# Side-chain swaps in a nanobody against a UPF0337 protein

The target was a UPF0337 protein from Alphaproteobacteria, possibly just one domain of it: MPPKSPPILYKVELMPRPFSLQSNKARRNVMDWNRVEGNWKQMKGKIKEQWGKLTDDDLDQIAGKRDQLEGKIQERYGIARDRARRDIDDWYGNQTWH

The starting nanobody, numbered sequentially along its chain: QVQLVETGGGLVQAGGSLRLSCAASGNISDIGTMGWYRQAPGKQRELVAAINIYGVTKYADSVQGRFTISRDNAKNAVYLQMNSLTPEDTAVYFCNAREPFGFNGSSGNEYWGQGTQVTVSS

In silico complex, binder last:
């Protein structure tokens, strides 16, 4: 029998956002892109799960650089770079870091 | 201000199928994830399925393989195809839409529809 609750606890976009976490001018979720860049081989898979239109060549060109990811999302999805930037912030804030 | 309107609920026999629709209107430019929750009498409201603007989906374990969520970004509409329905799927189904978190710490808004009844008879 599958469990009644989902095993994945990161339904962050589907749950009410706690204001204290996202009023986090207190820096708990302050972007530190170096964590992504320093773990790029591992992070490529998670990036591709979120942005499936990115090709393997796109990921190689991005090479862990945030501005390159922004540009490739804009290119592949046809959205404003400002929106891609916000969505990357949201994605980053929802990641589990080790 | 965003309004969500659900349609497609009703009565269906077990083993049957139903398709729910939800359309968003108003100031919808910042809507990110849309999805469906359900609440049966005496039970907590639970996630059914969600989808973001990039096509990434999530499903409750209890509906995986039977339900399919899809989205039309041009219409800001989300759809739930429900197959192989059982009486355990009987609930009020609520459409939900969320904005992403703001980059300067502001919370994104969340919106709910009024709900549509789905009843699965044996």
């Amino acid at each position: 029998m599958p469990p009644k609750s989902p095993p994945i606890l990161y339904k962050v976009e589907l749950m009410p956002r706690p204001f204290s976490l996202q009023s986090n001018k207190a820096r708990r979720n302050v972007m530190d892109w170096n964590r992504v860049e320093g773990n790029w081989k591992q992070m490529k898979g998670k990036i591709k799960e979120q942005w499936g239109k990115l090709t393997d060549d796109d990921l190689d060109q991005i090479a862990g650089k945030r501005d390159q990811l922004e540009g490739k999302i804009q290119e592949r999805y046809g959205i404003a770079r400002d929106r891609a930037r916000r969505d990357i912030d949201d994605w980053y804030g929802n990641q589990t870091w080790h | 201000q965003v309004q969500l309107v659900e349609t497609g609920g009703g009565l269906v026999q077990a083993g049957g199928s139903l398709r729910l629709s939800c359309a968003a209107s108003g100031n919808i430019s910042d809507i990110g994830t849309m999805g469906w929750y359900r609440q049966a009498p005496g039970k907590q409201r639970e996630l059914v399925a969600a989808i973001n603007i990039y096509g990434v989906t999530k499903y409750a374990d209890s509906v995986q393989g039977r339900f399919t969520i899809s989205r039309d970004n041009a219409k800001n509409a989300v759809y739930l195809q429900m197959n192989s329905l059982t009486p355990e799927d009987t609930a009020v189904y609520f459409c939900n839409a969320r904005e992403p978190f703001g980059f300067n710490g502001s919370s994104g808004n969340e919106y709910w529809g009024q709900g549509t009844q789905v009843t699965v008879s044996s």

All structures and effects described here were predicted by computation, and none was measured in an experiment.

Mutant 1. S107R was predicted to leave the binder neither more nor less potent than the reference, meaning the best design so far, here the starting nanobody. S107, in CDR3, had only grazed the target's Q22. The pose shifted, and the long, positively charged arginine found no lasting partner. Little was lost or gained, and the swap was not kept.

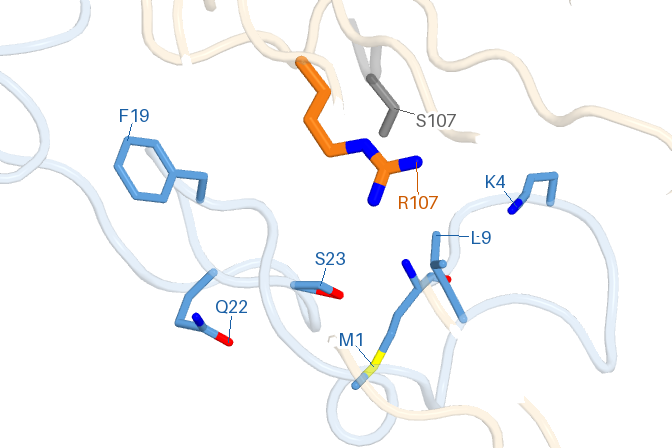
S107R, with the old side chain in gray, the new one in orange and target residues, including F19, Q22 and S23, in blue. The close-ups each come from a single predicted structure, whose polar contacts are dashed; the text follows the consensus of the predictions, so the two can differ.

Mutant 2. D30E, applied to the reference, yielded a much looser binder in the prediction. D30, in CDR1, had formed a salt bridge with the target's R86, whereas the mutant could not be placed on the target with confidence. Glutamate keeps the negative charge but is one carbon longer, so charge alone was apparently not enough. The reference kept its aspartate.

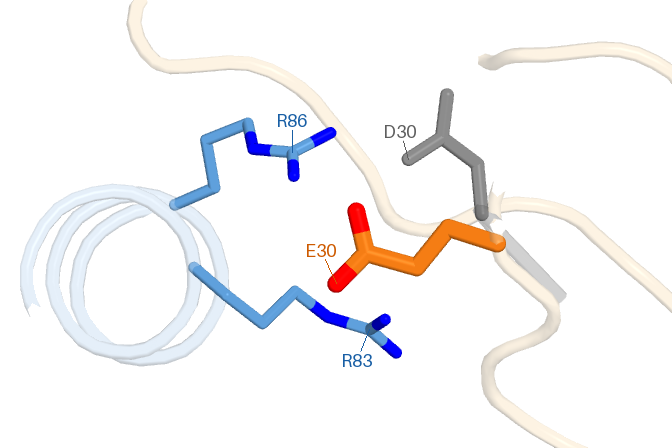
D30E, laid onto the earlier pose, with target residues R83 and R86.

Mutant 3. Computationally, the binder carrying I53L and G105D bound comparably to the reference. In CDR2, I53 had brushed the target's R83 and D87, and leucine brushed only R83. In CDR3, position 105 traded a glancing contact with the target's Q22 for a salt bridge with R86. As the pose shifted, the binder's R98 also paired with the target's D90, while its P100 and F103 settled against the target's R86 and Y92, respectively. These extra contacts brought no net benefit, perhaps because surface salt bridges must compete with water. Neither swap was kept.

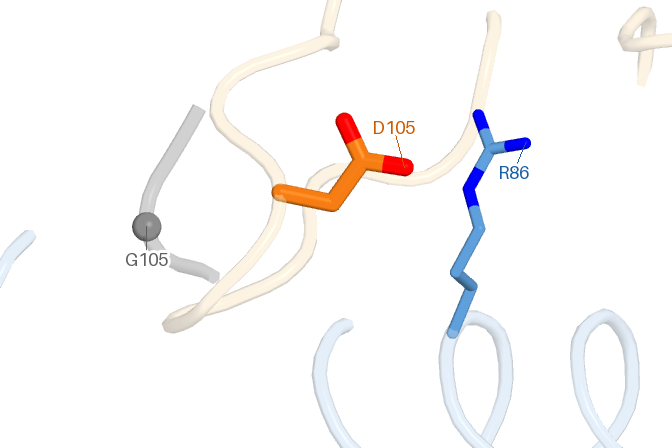
G105D and the target's R86, with the old binder laid onto the new pose.

Mutant 4. V56I and F101S together rendered the binder less potent in the model. V56 in CDR2 had rested against the target's Q50, and F101 in CDR3 against its Q22, but the mutant had no reliable pose. Isoleucine adds bulk and serine gives up an aromatic ring, so crowding or lost packing could have been responsible. Both swaps were dropped.

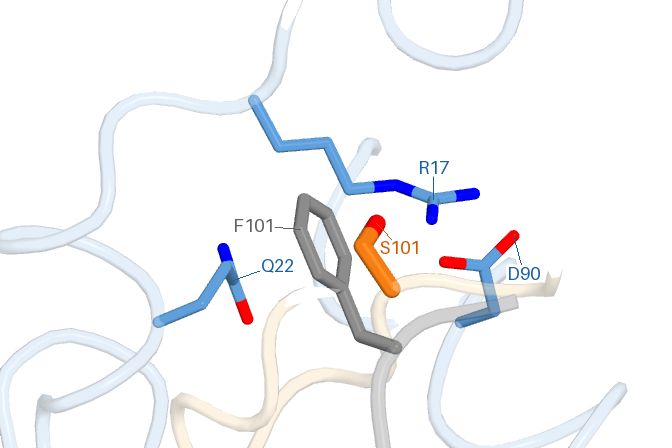
F101S, laid onto the earlier pose, with target residues R17, Q22 and D90.

Mutant 5. F101W yielded a binder predicted to be about equivalent to the reference. Where phenylalanine had lain against the target's Q22, tryptophan, in a shifted pose, packed against R28 and G93 and hydrogen-bonded to D90 through the backbone. The larger ring seems to have exchanged one resting place for another of similar value, and F101 stayed.

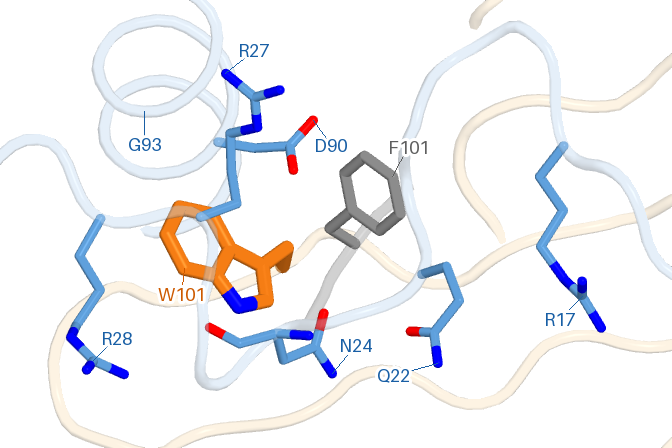
F101W with target residues including Q22, R28, D90 and G93.

Mutant 6. The binder carrying I31Y was computed to bind far less favorably than the reference. I31, in CDR1, had made a backbone hydrogen bond to the target's R83, and with tyrosine no dependable pose emerged. Tyrosine has the same backbone atoms, so its bulkier ring may have disturbed the loop that presented them. The swap was discarded.

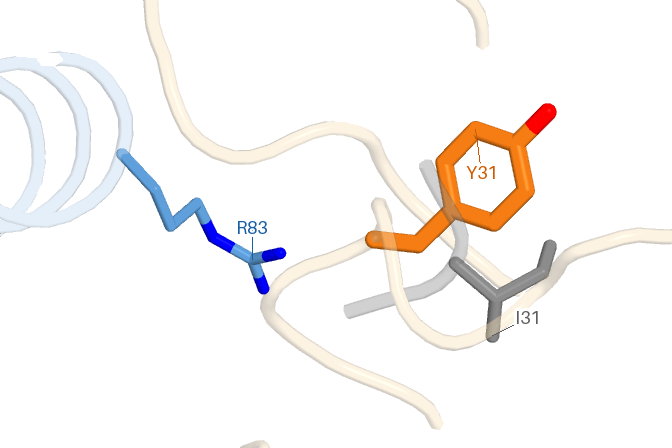
I31Y with the target's R83.

Mutant 7. A50V lowered the binder's predicted potency. A50, in CDR2, had packed against the target's L14. Valine might seem a natural partner for leucine, yet the pose shifted and it held no steady contact with the target. Its branched side chain may have been awkward to fit, and alanine was retained.

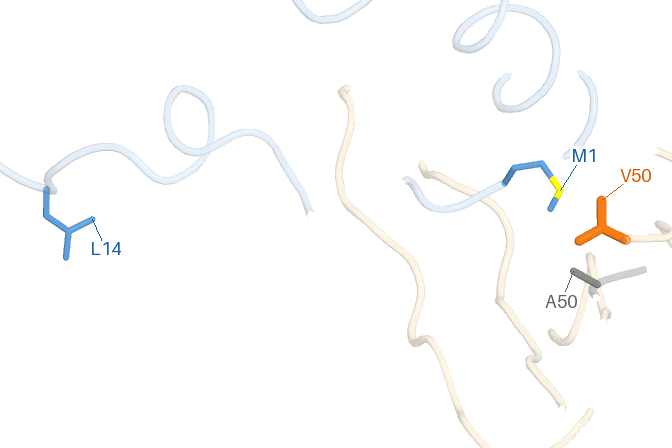
A50V with target residues M1 and L14.

Mutant 8. Y54L and G105R, applied together, gave a binder expected to be far looser. Y54, in CDR2, had nestled among the target's W51, I73, Y77, I79 and D87 and hydrogen-bonded to D87, while G105 had only skimmed Q22. The mutant had no trustworthy pose. Leucine is hydrophobic but offers neither a flat ring nor a hydroxyl, making it the likelier cause, although the arginine could have contributed. Neither was carried forward.

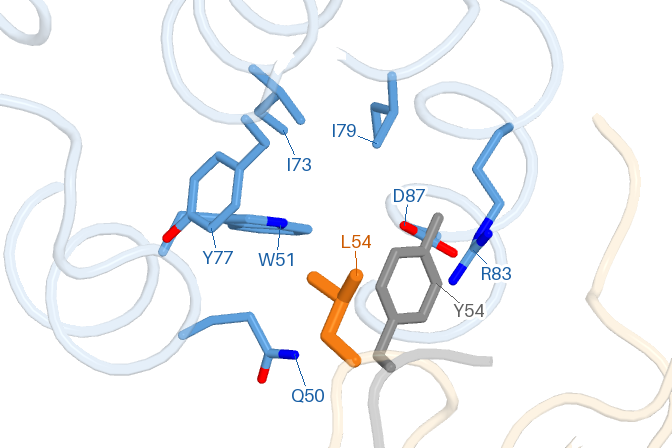
Y54L with target residues including W51, I73, Y77, I79 and D87.

Mutant 9. Computationally, the binder carrying D30G compared very unfavorably with the reference. Glycine removed the carboxylate that had paired with the target's R86, and the model could no longer settle on a pose. Glycine also makes a loop more flexible, which may have added to the loss. D30 stayed in place.

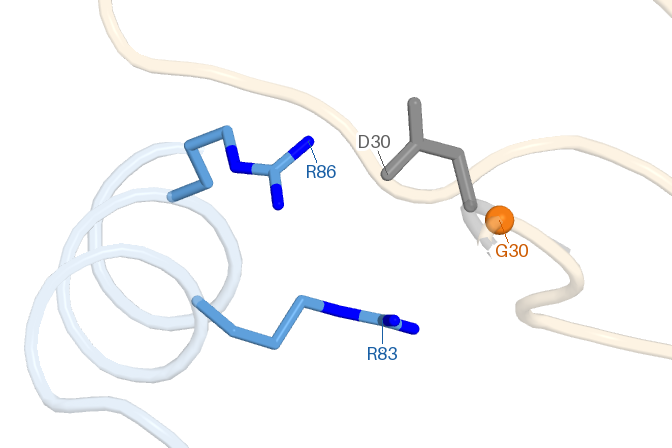
D30G, laid onto the earlier pose, with target residues R83 and R86.

Mutant 10. I53S rendered the binder less potent in the prediction. Isoleucine had made only light contact with the target's R83 and D87, yet serine left the pose uncertain. Since leucine had been tolerated in mutant 3, albeit alongside another swap, this position may need hydrophobic bulk, possibly to support the neighboring Y54. The serine was not adopted.

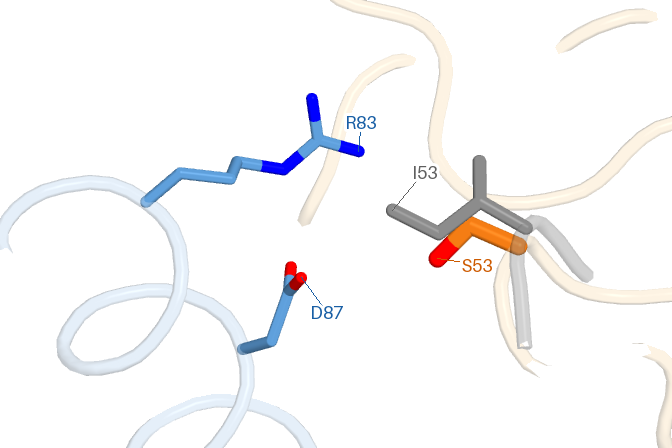
I53S, laid onto the earlier pose, with target residues R83 and D87.

Mutant 11. P100M and N104L, both in CDR3, yielded a much looser binder in the model. P100 had packed against the target's D90, while N104 had no regular partner. No convincing pose was found for the mutant. Losing proline's rigidity or putting a greasy leucine at a polar position could each have unsettled the loop, but their effects could not be separated. Both were dropped.

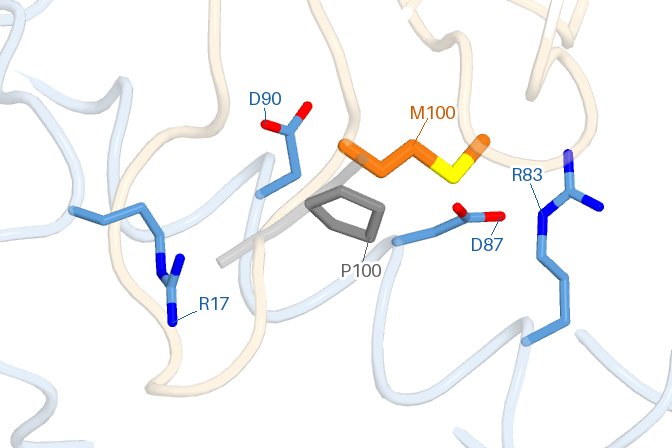
P100M with target residues R17, R83, D87 and D90.

Mutant 12. The binder carrying D30Y was predicted to bind far less favorably than the reference. Uncharged tyrosine could not replace the salt bridge to the target's R86, and the pose again became unreliable. With longer, smaller and aromatic replacements all faring badly, the site appeared to need both the charge and the short reach of aspartate, which was retained.

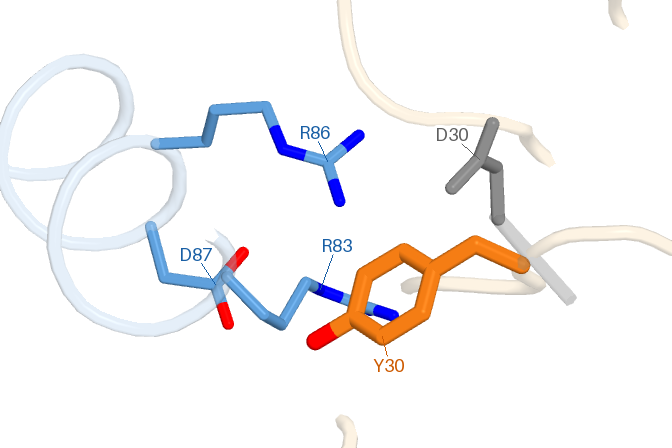
D30Y, laid onto the earlier pose, with target residues R83, R86 and D87.

Mutant 13. N104D was predicted to render the binder much more potent. The asparagine had made no steady contact, and the aspartate merely grazed the target's D89, a like charge, so its own contacts did not explain the gain. The pose shifted, however. The binder's P100 now packed against the target's R86, and its F103 gained a backbone hydrogen bond to the target's D89 and packing against Y92. The swap may have acted by repositioning CDR3, though similar packing had brought no net gain in mutant 3. This mutant became the reference.

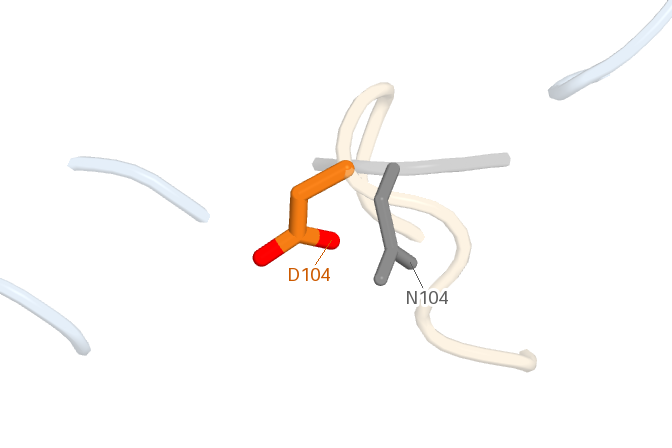
N104D, with the old binder laid onto the new pose and no target residue near enough to be drawn.

Mutant 14. A50I and Y54H, applied to the new reference, yielded a far looser predicted binder. A50 no longer had a steady target contact, but Y54 still sat among the target's W51, I73, Y77 and I79 and hydrogen-bonded to D87. The mutant could not be placed reliably. Histidine is smaller and more polar than tyrosine and may suit that hydrophobic pocket poorly, but a branched residue at position 50 had also been costly before. Neither swap was kept.

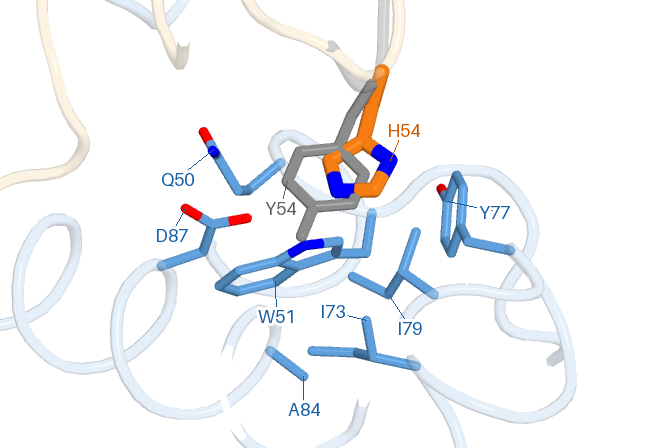
Y54H, laid onto the earlier pose, with target residues including W51, I73, Y77, I79 and D87.

Mutant 15. Computationally, the binder carrying Y54F bound far less favorably than the reference. Phenylalanine kept the ring and removed only the hydroxyl, yet that was enough to leave the pose in doubt. This single swap suggested that hydrophobic packing was insufficient without the hydrogen bond to the target's D87. Y54 was retained.

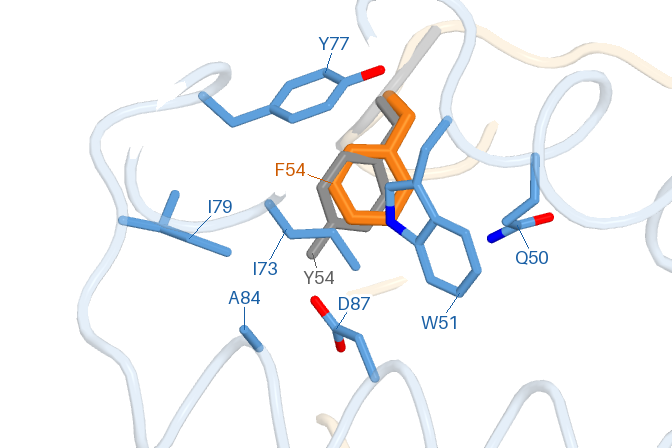
Y54F, laid onto the earlier pose, with target residues including W51, Y77 and D87.

Mutant 16. I28T made the binder more potent in the model. Neither isoleucine nor threonine at this CDR1 position held a steady contact with the target, so direct contacts could not account for the change. The pose shifted, and the smaller, polar side chain may have influenced how the loop sat. The reference now carried both I28T and N104D.

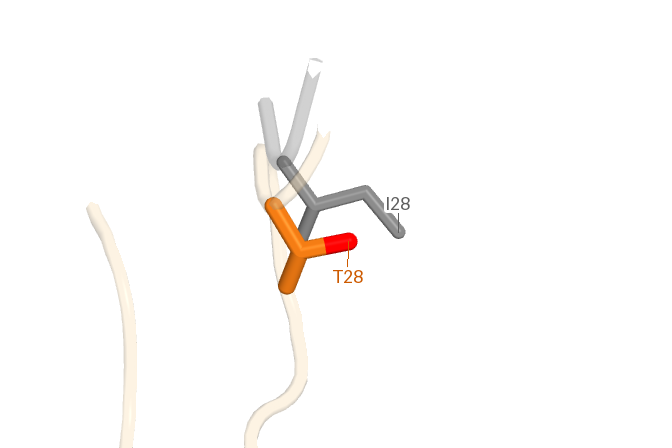
I28T, with no target residue near enough to be drawn.

Mutant 17. P100A and G102L together yielded a binder predicted to be tighter. P100 had packed against the target's R86 and D90, with a backbone hydrogen bond to R86, and alanine kept none of this. Meanwhile position 102 went from brushing the target's R86 and D89 to packing against D90 and N94. The binder took up a different pose, with its F101 against the target's Q50, W51, D87 and W91. Removing proline may have freed CDR3 while leucine supplied new packing surface, but neither swap was tried alone. Both joined the reference.

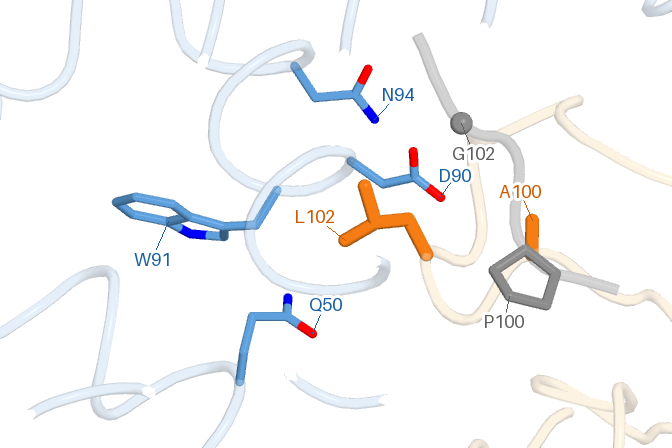
P100A and G102L with target residues Q50, D90, W91 and N94, the old binder laid onto the new pose.

Mutant 18. The binder carrying E99D and F101L was computed to bind far less favorably than the reference. In CDR3, E99 had made a backbone hydrogen bond to the target's R83, which aspartate did not keep. Leucine at 101 still met the target's Q50 and D87, and added packing and a backbone hydrogen bond with D90, but lost both W51 and W91. In the shifted pose, backbone bonding to the target's R83 passed from the binder's D30 to S29 and I31, while I53 lost its packing on R83 and L102 its packing on D90. Losing aromatic contact with the tryptophans is a plausible cause, though E99D may have shared in it. Both swaps were dropped.

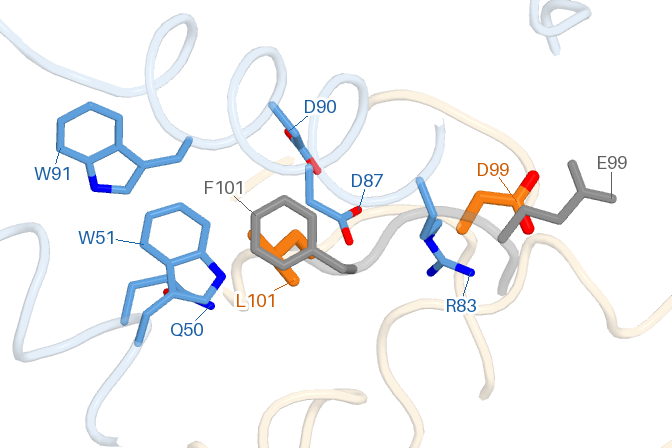
E99D and F101L with target residues Q50, W51, R83, D87, D90 and W91.

The best design was mutant 17, carrying I28T, P100A, G102L and N104D. It had a confidently modelled interface and was predicted to bind far better than the starting nanobody.

Its sequence: QVQLVETGGGLVQAGGSLRLSCAASGNTSDIGTMGWYRQAPGKQRELVAAINIYGVTKYADSVQGRFTISRDNAKNAVYLQMNSLTPEDTAVYFCNAREAFLFDGSSGNEYWGQGTQVTVSS

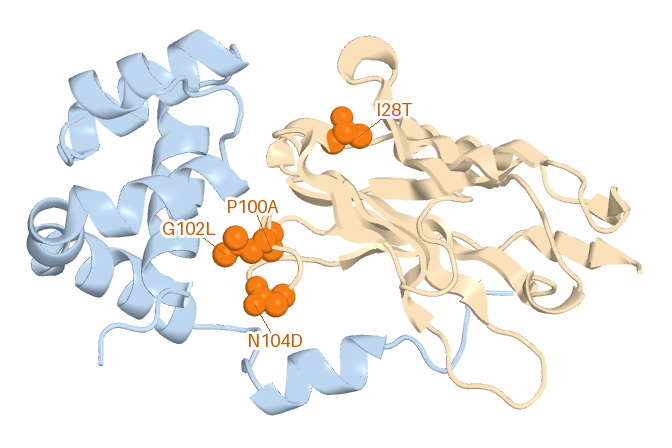
The final complex, with the target in pale blue, the binder in pale orange and the side chains that differ from the start as orange spheres.

For this target, the predictions favored two anchors on a largely helical site. One was a tyrosine at binder position 54, with its ring among the target's W51, I73, Y77 and I79 and its hydroxyl available to D87. The other was an aspartate at binder position 30, paired with the target's R86. Around them, the binder's D30 and E99 made backbone hydrogen bonds to the target's R83, a hydrophobic I53 packed on that same arginine, and V56 rested on the target's Q50. The framework residues R45, F94 and W112 met the target's P3, but were never varied.

In CDR3, the predictions favored an aromatic residue at 101 against the target's W51 and W91, and leucine at 102 against its D90 and N94, combined with alanine at 100. They also favored aspartate at 104 and threonine at 28, both apparently acting indirectly. They argued against replacing either anchor, even with a close relative, and against a bulky ring at 31, a branched side chain at 50 or a small polar one at 53.